Student: What surface of the target does this binder cover?

Tutor: The target is a DUF306 domain-containing protein from Nonlabens, and the binder covers a patch of its beta strands and the neighboring loops. The patch is rich in small and polar side chains, with a few charged ones in the loops. The design, a 93-residue minibinder, meets it mostly with its own strands. All structures and binding changes here are computed, and none has been checked by experiment.

Student: The target sequence is: MKNLLSISLIALLTFSLTSCDETRQVLNTGSRVELNGTYNVEVLNGAKVNNGATIIFNGLGKTVSGNAGCNTYNATFTVENFQLNIGDVALTRKSCADMSKENEFIAALDKVNSYQKNGSTLTLLAANGATLISAKAAN

The starting binder is: MLEKFKEIFKDMPGEKYLVEKGKLKAYFADIYKGKKLVEIMVLEIEVDGEKAYFVNVWKSKDPDKPGDLIFSEIVKNEKELKELLEKIRKAVQ

Structure prediction before any mutation:
């Protein structure tokens, strides 16, 4: 009976030491990739959308690209002082039956000032803190 | 200048055009194969202070709908860009 209590105390101490190492390793890994990956747009200016819009960040090239609903787009981005700025957007020139959500999406990209990541959800925010776009990481 | 690459896709049906806005320099080639669409996009970028090129290729079974990204690569100079676009041209034919 007494030996079980002593073993439990030793295991608790070793458990704490390994936790510190894992925390350091996670922090170092996270600092190498700021914005990278594919996100499926789910919310635009507070309304749900299902028009196939995507946001693809290339962290090495500092590019953002995707489908805006009808057309495909390319831009560059910068991250500086905890803020995100998306540059001028180049679009393909297809015509689709309903261009209104695409136009709204492109206008929202122009307003992006910062971002938040919470799990698999990416949120793009205007300068006043209003949510412009909410997108889910693609598998 | 991305304009020099317009010759690579000139014989294929569809529009080819340049977009320049401020620092943005981009080239697009839309290639129609019946109702299918292949879009090649080239964006002039900077990596570690050096000019480079971001290339992506999109394919759509219906040009009225979003396409799928099928290829993406960064190449570091005009020679590599030309070689890559020639390979893409052959693959799209």
């Amino acid at each position: 009976m007494k030996n079980l209590l002593s073993i439990s105390l030793i295991a608790l101490l070793t458990f704490s030491l390994t936790s510190c190492d894992e925390t350091r390793q996670v922090l170092n890994t996270g600092s190498r990739v700021e914005l990278n990956g594919t996100y499926n747009v789910e919310v635009l200016n507070g309304a749900k959308v299902n028009n196939g819009a995507t946001i693809i960040f290339n962290g090495l090239g500092k590019t953002v690209s995707g489908n805006a609903g009808c057309n495909t787009y390319n831009a560059t981005f910068t991250v500086e002082n905890f803020q995100l700025n998306i540059g001028d957007v180049a679009l393909t020139r297809k015509s689709c039956a309903d261009m209104s959500k695409e136009n709204e999406f492109i206008a929202a990209l122009d307003k992006v000032n910062s971002y938040q990541k919470n799990g698999s959800t990416l949120t793009l925010l205007a300068a006043n803190g209003a949510t412009l776009i909410s997108a889910k990481a693609a598998n | 200048m991305l304009e020099k690459f317009k010759e690579i896709f000139k014989d294929m049906p569809g529009e080819k055009y340049l977009v320049e806005k401020g620092k943005l320099k981009a080239y697009f080639a839309d290639i129609y194969k019946g109702k299918k669409l292949v879009e090649i996009m080239v964006l002039e970028i900077e990596v570690d202070g050096e000019k480079a090129y971001f290339v992506n290729v999109w394919k759509s079974k219906d040009p009225d709908k979003p396409g799928d990204l099928i290829f993406s690569e960064i190449v570091k100079n005009e020679k590599e860009l030309k070689e890559l676009l020639e390979k893409i041209r052959k693959a799209v034919q």

Each mutant is compared with the parent sequence, meaning the best binder so far. How does Phe54Asn fare?

Tutor: It ranks worse. Phe54, on the binder's fourth strand, rests against the target's Thr63 and Asn74, which the smaller asparagine hardly reaches. Binder Leu69 gains contact with target Ile56, but apparently that cannot replace the ring's broad surface.

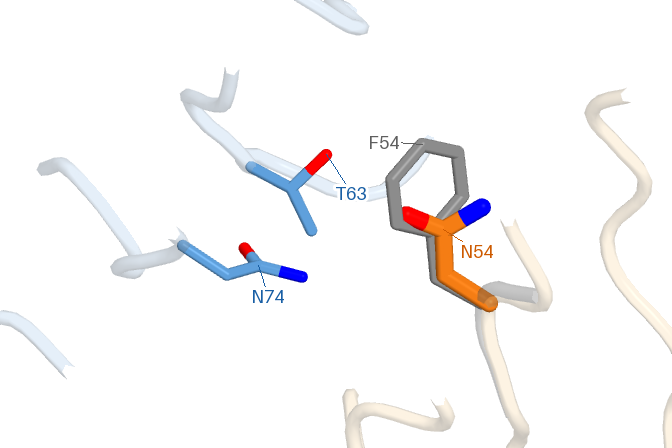
Phe54Asn near target Thr63 and Asn74, with the parent laid onto the new pose, the old side chain gray, the new one orange and target residues blue. Dashes in these pictures mark polar contacts in a single prediction; the text counts only contacts that most of the models share.

Student: What about Leu18Tyr?

Tutor: The ranking is essentially unchanged, so the parent sequence stays. Either side chain at this first-strand position only grazes target Arg93, which may be why the swap matters little. Elsewhere, binder Leu24 picks up target Val89, while binder Met41 loses target Tyr73.

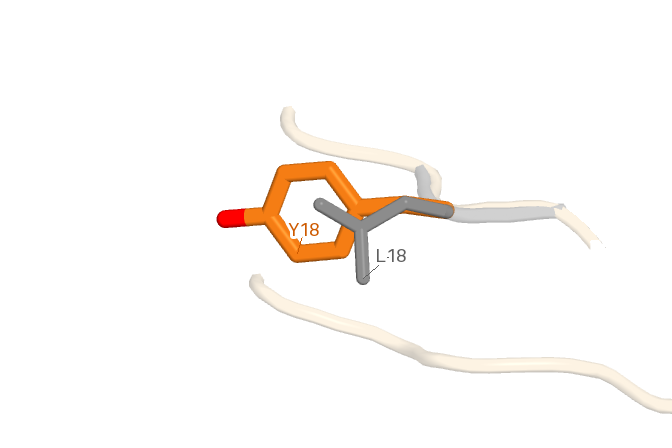
Leu18Tyr, with no target residue near enough to be drawn.

Student: And Pro66Tyr?

Tutor: The modelled interface deteriorates sharply. Pro66 sits in a binder loop against target Asn67. Tyrosine keeps that contact and adds target Gly52, and binder Asn56 gains a hydrogen bond to target Ser65, so the contacts don't explain the drop. Perhaps proline's rigid ring holds the loop in a useful shape.

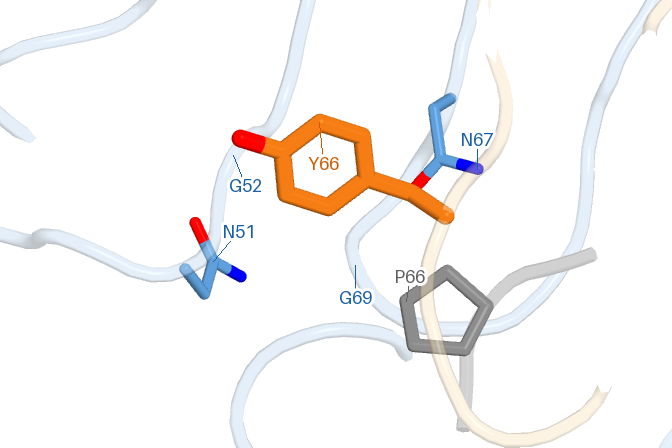
Pro66Tyr with target Asn51, Gly52, Asn67 and Gly69.

Student: What happens with Pro66Asn + Ile74Arg?

Tutor: It scores far below the parent sequence. Besides removing the proline that meets target Asn67, it puts a long, charged side chain on the binder's fifth strand, where Ile74 skims target Asn58 and Gly61. The mutant cannot be placed reliably, so its contacts are unknown and neither mutation can be singled out.

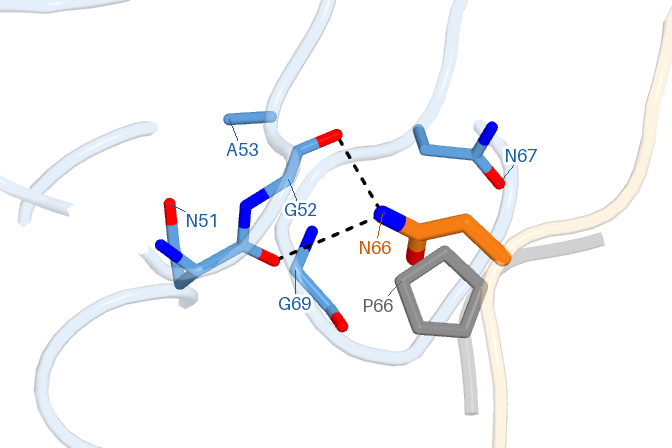
Pro66Asn with target Asn51, Gly52, Ala53, Asn67 and Gly69.

Student: How does Ile45Leu do?

Tutor: It is predicted to diminish binding greatly. Both residues lie against target Gly61 from the binder's third strand, so the contacts offer no explanation. Isoleucine branches closer to the backbone and generally suits strands better, which might matter here.

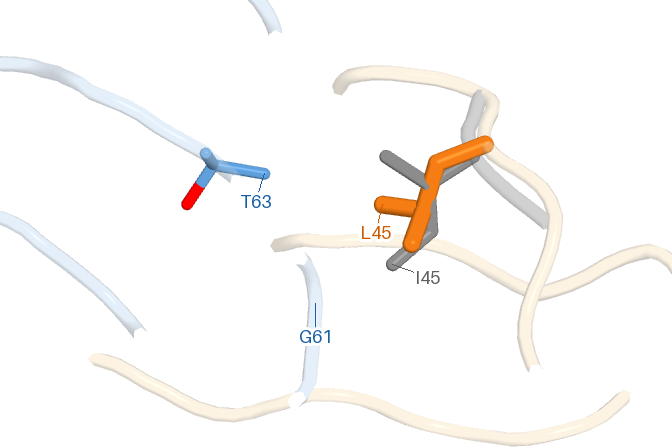
Ile45Leu near target Gly61 and Thr63, with the parent overlaid on the new pose.

Student: What of Val19Asp + Trp58Ala?

Tutor: That mutant ranks far worse. Val19, on the binder's first strand, touches target Ala90, and Trp58, on its fourth, spreads over target Ile56, Gly66 and Thr72. No dependable pose emerges afterwards. Glycine leaves room for a large ring that alanine cannot fill, and aspartate is a poor partner for a methyl group, so either mutation could be responsible.

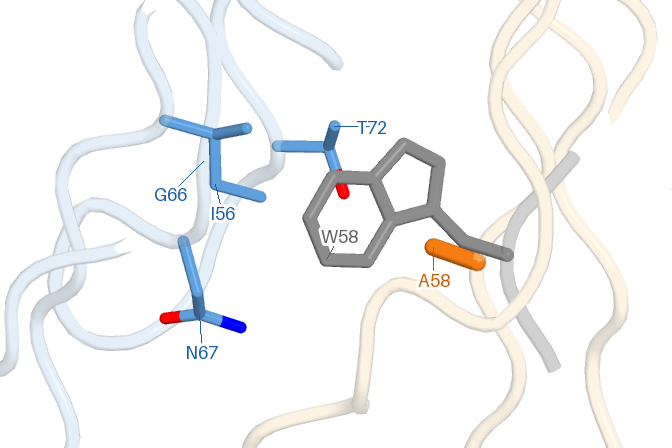
Trp58Ala with target Ile56, Gly66, Asn67 and Thr72.

Student: And Phe54Glu?

Tutor: It is inferior by the score. Glutamate stays against target Thr63 and hydrogen bonds to it, but gives up the ring's contact with target Asn74. Binder Leu69 gains target Ile56, while binder Leu24, Glu39 and Met41 lose interactions with target Asp88, Thr92 and Thr72, respectively. Both polar replacements suggest that position 54 prefers a broad nonpolar surface.

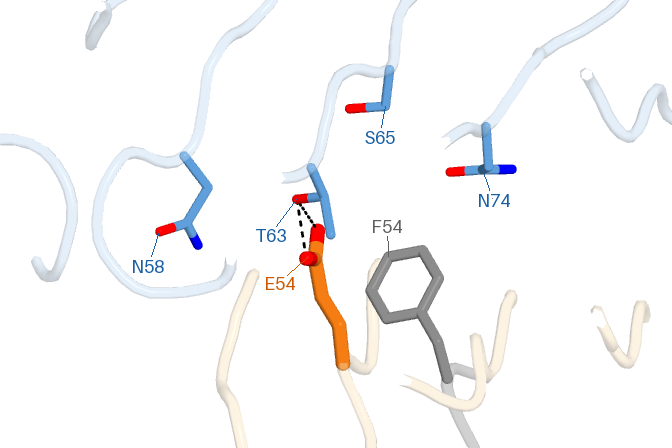
Phe54Glu with target Asn58, Thr63, Ser65 and Asn74.

Student: What does Gly22His do?

Tutor: It is predicted to boost binding, and it becomes the parent sequence. Glycine in this binder loop scarcely meets target Asp88, whereas histidine hydrogen bonds to it. An imidazole ring is a good donor for a carboxylate, so the gain plausibly comes from adding that bond without sacrificing existing packing.

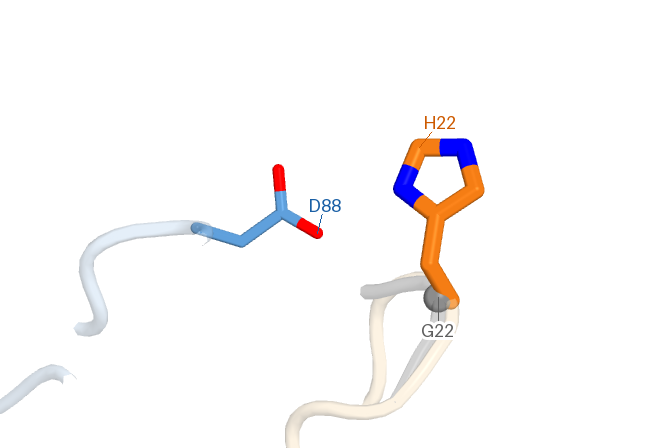
Gly22His beside target Asp88, with the parent laid onto the new pose.

Student: How about Lys23Ile + Gly67Ala?

Tutor: The pair ranks better, and both mutations join His22 in the parent sequence. Both lie in binder loops. Position 23 has no lasting target contact before or after. Gly67 brushes target Asn67, and alanine also brushes target Thr72 and Lys94. The pose shifts, and binder Leu43 loses target Ala75. These contacts don't account for the gain, and neither mutation can be credited alone.

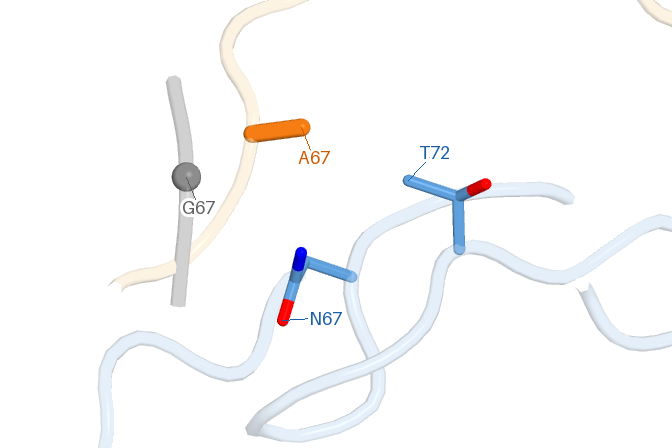
Gly67Ala with target Asn67 and Thr72.

Student: What does Phe54Asn do in this parent sequence?

Tutor: Here it ranks far worse. The binder's phenylalanine now lies against target Asn58 and Thr63, while asparagine manages only a faint touch on that threonine. Binder Leu69 again picks up target Ile56. The ring seems valuable even when its partners change.

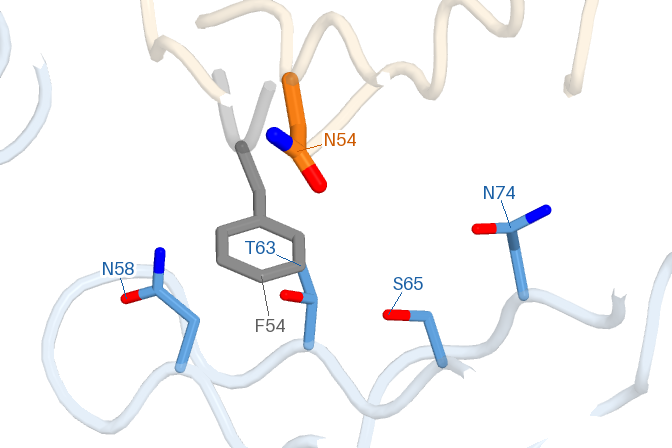
Phe54Asn with target Asn58, Thr63, Ser65 and Asn74.

Student: And Leu24Val?

Tutor: Predicted binding diminishes steeply. Leu24 reaches from the binder's second strand to target Asp88 and Ala90, and with valine there is no trustworthy placement. Valine is also nonpolar but shorter, which suggests that reach matters here.

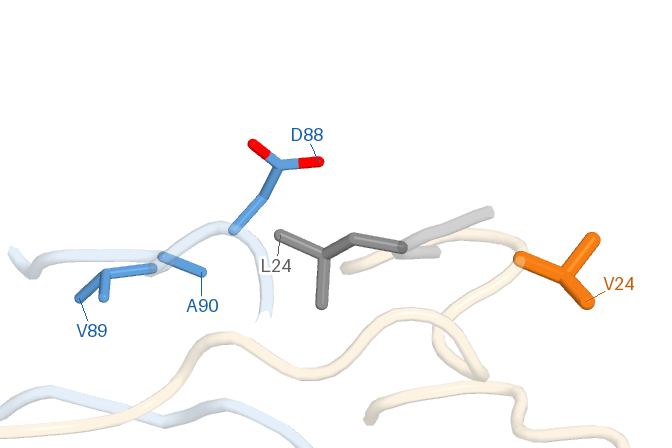
Leu24Val, laid onto the parent's pose, with target Asp88, Val89 and Ala90.

Student: What about Tyr17Lys + Leu24Gln?

Tutor: It is far inferior by the score. Tyr17, on the binder's first strand, lies along target Arg93 and hydrogen bonds to its backbone. Lysine might repel that arginine, and glutamine brings a polar group to where leucine meets target Ala90. The mutant's pose is too uncertain to check either idea.

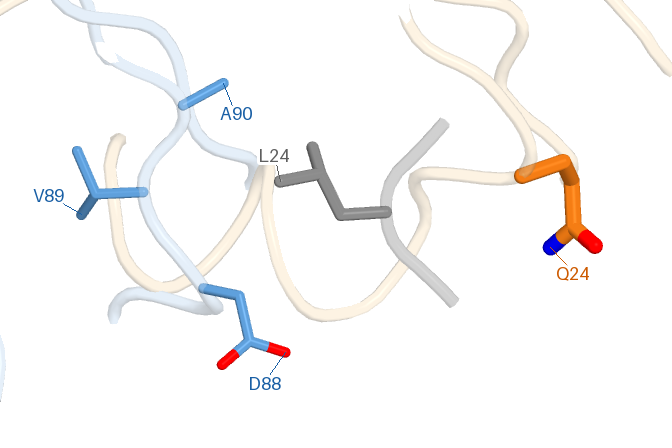
Leu24Gln, laid onto the parent's pose, with target Asp88, Val89 and Ala90.

Student: How does Phe28Tyr + Glu39Gln fare?

Tutor: The modelled interface deteriorates greatly. Phe28, on the binder's second strand, covers target Ala90, Leu91 and Thr92, and Glu39, on its third, hydrogen bonds to that threonine. The mutant adopts a different pose. Its tyrosine bonds to the backbone of target Leu91 and leans on target Arg93, while its glutamine still touches the threonine but bonds to the arginine's backbone. The new bonds may not repay the lost nonpolar packing, though the two mutations' effects cannot be separated.

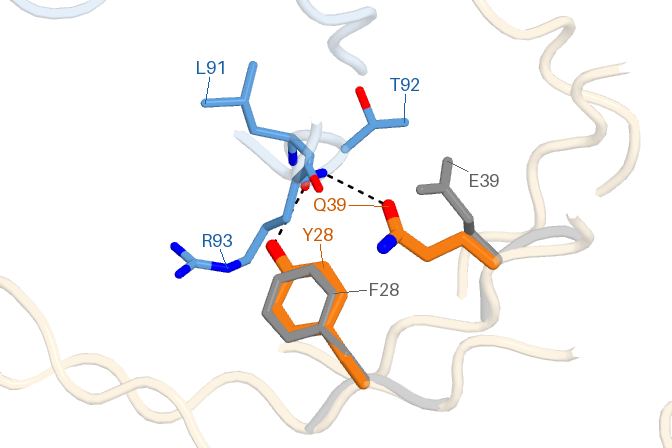
Phe28Tyr + Glu39Gln near target Leu91, Thr92 and Arg93, with the parent overlaid on the new pose.

Student: And Asn56Gln?

Tutor: It scores above the parent sequence and is carried forward. In the parent's current pose, this fourth-strand asparagine only just reaches target Ser65 and Asn74. Glutamine hydrogen bonds to the serine, probably thanks to its extra methylene. Binder Leu24 and Leu43 also gain target Val89 and Thr63, respectively, although binder Glu39 loses its bond to target Thr92.

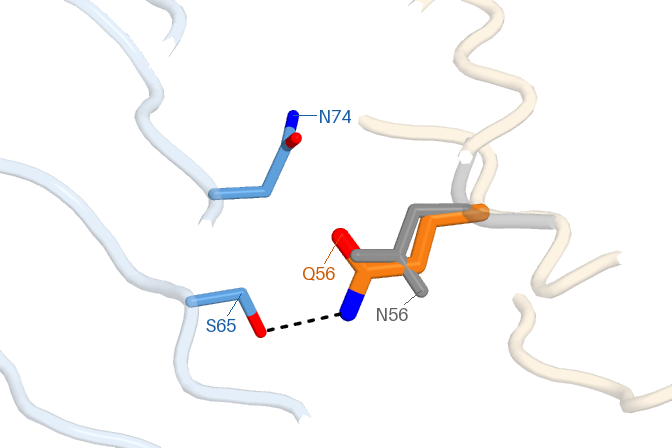
Asn56Gln with target Ser65 and Asn74.

Student: What happens with Ala26Gln?

Tutor: It ranks much worse. Ala26, on the binder's second strand, makes only glancing contact with target Asn74 and Ala90, and the mutant has no reliable pose. There may simply be too little room for a long polar side chain, since light contact need not mean free space.

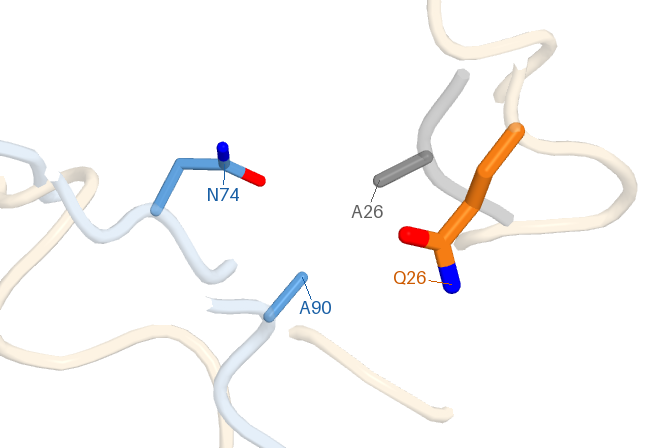
Ala26Gln, laid onto the parent's pose, with target Asn74 and Ala90.

Student: How about Leu37Ala?

Tutor: It is expected to diminish binding markedly. Leu37, on the binder's third strand, lies against target Lys94, whose long hydrocarbon stem can suit a nonpolar partner. Alanine keeps no consistent target contact, and binder Phe28 loses target Leu91, so the leucine may support nearby packing too.

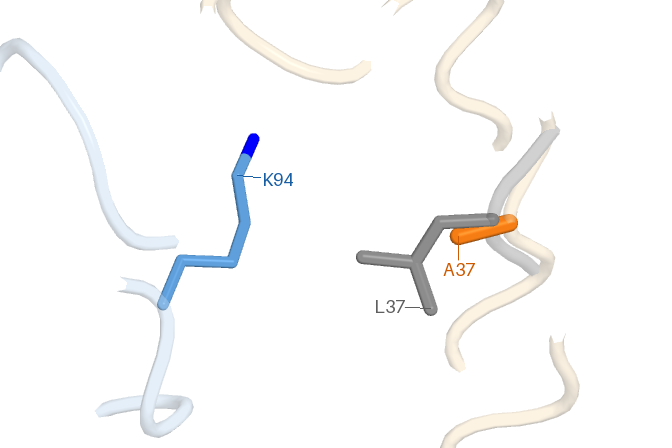
Leu37Ala beside target Lys94.

Student: And Asp64Val?

Tutor: It scores below the parent sequence. Either residue in this binder loop only skims target Ser95 and Cys96, and binder Glu39 even regains its bond to target Thr92. The contacts leave the result unexplained, though aspartate may suit the loop's shape better.

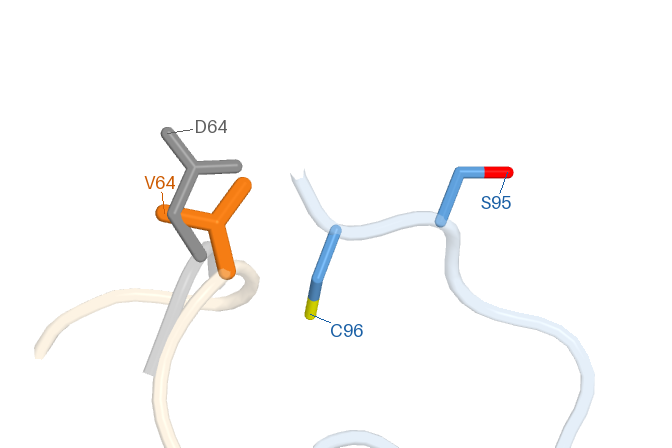
Asp64Val with target Ser95 and Cys96.

Student: What does Met41Tyr do?

Tutor: The modelled interface deteriorates severely. Met41, on the binder's third strand, touches target Asn74. Tyrosine keeps that contact, reaches target Thr72 and Thr92, and hydrogen bonds to the former. The pose shifts, with new contacts for binder Ile23, Lys25 and Gln56. However, binder Lys21 loses its bond to the backbone of target Val89, and binder His22 and Leu24 lose their hold on target Asp88. The bulkier ring seems to gain locally at the expense of that loop.

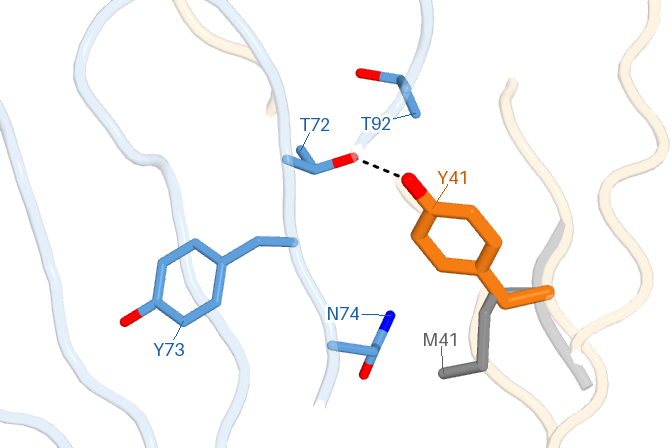
Met41Tyr near target Thr72, Tyr73, Asn74 and Thr92, with the parent overlaid on the new pose.

Student: What about His22Gly + Ser72Gln?

Tutor: It ranks worse. Returning to glycine removes the hydrogen bond to target Asp88. On the binder's fifth strand, Ser72 has no stable target contact, and glutamine merely grazes target Asn58. Binder Glu15 gains a salt bridge to target Arg93. The decline fits the earlier benefit of Gly22His alone, though Ser72Gln may contribute.

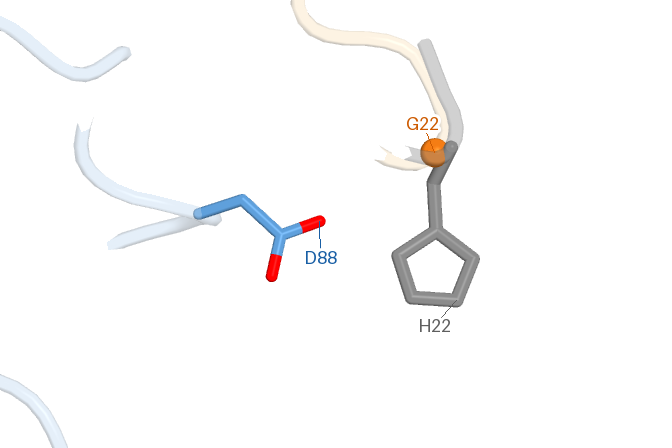
His22Gly beside target Asp88.

Student: Which design is best overall?

Tutor: The one carrying Gly22His + Lys23Ile + Asn56Gln + Gly67Ala. It ranks far better than the start, and its interface is predicted with confidence. Its sequence is: MLEKFKEIFKDMPGEKYLVEKHILKAYFADIYKGKKLVEIMVLEIEVDGEKAYFVQVWKSKDPDKPADLIFSEIVKNEKELKELLEKIRKAVQ

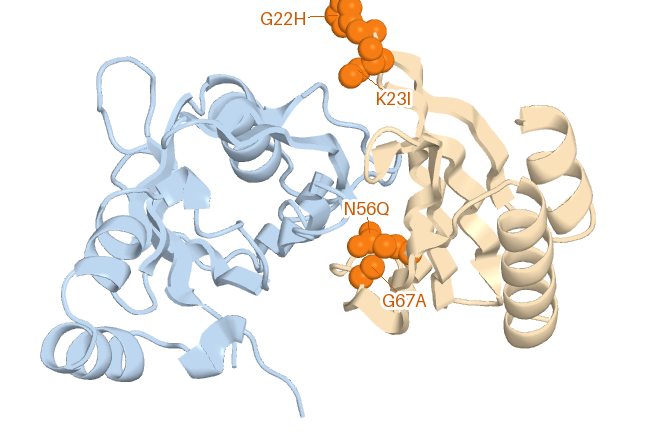
The whole final complex, with the target pale blue, the binder pale orange and side chains that differ from the start as orange spheres.

Student: So what does this target want from a binder?

Tutor: The predictions favor closely fitted nonpolar side chains, even on this rather polar surface. Binder Tyr17, Val19, Leu24, Phe28 and Leu37 line the target's loop from Asp88 to Lys94. Binder Met41, Leu43, Phe54 and Trp58 cover the target's strands, and binder Ile45 meets target Gly61. Single mutations best support leucine at binder positions 24 and 37, methionine at 41, isoleucine at 45 and phenylalanine at 54, along with a small Ala26 and the loop's Asp64 and Pro66.

They also favor polar side chains that reach a partner without displacing that packing, namely binder His22 for target Asp88 and binder Gln56 for target Ser65. Binder Lys21 bonds to the backbone of target Val89, and the backbone of binder Pro63 and Lys65 bonds to target Lys94. Binder Ile23 and Ala67 are supported only as a pair.

The predictions disfavor shortening the packing leucines, making position 54 polar, enlarging positions 26 or 41, and replacing Pro66. An added hydrogen bond appears to help only when the surrounding fit survives.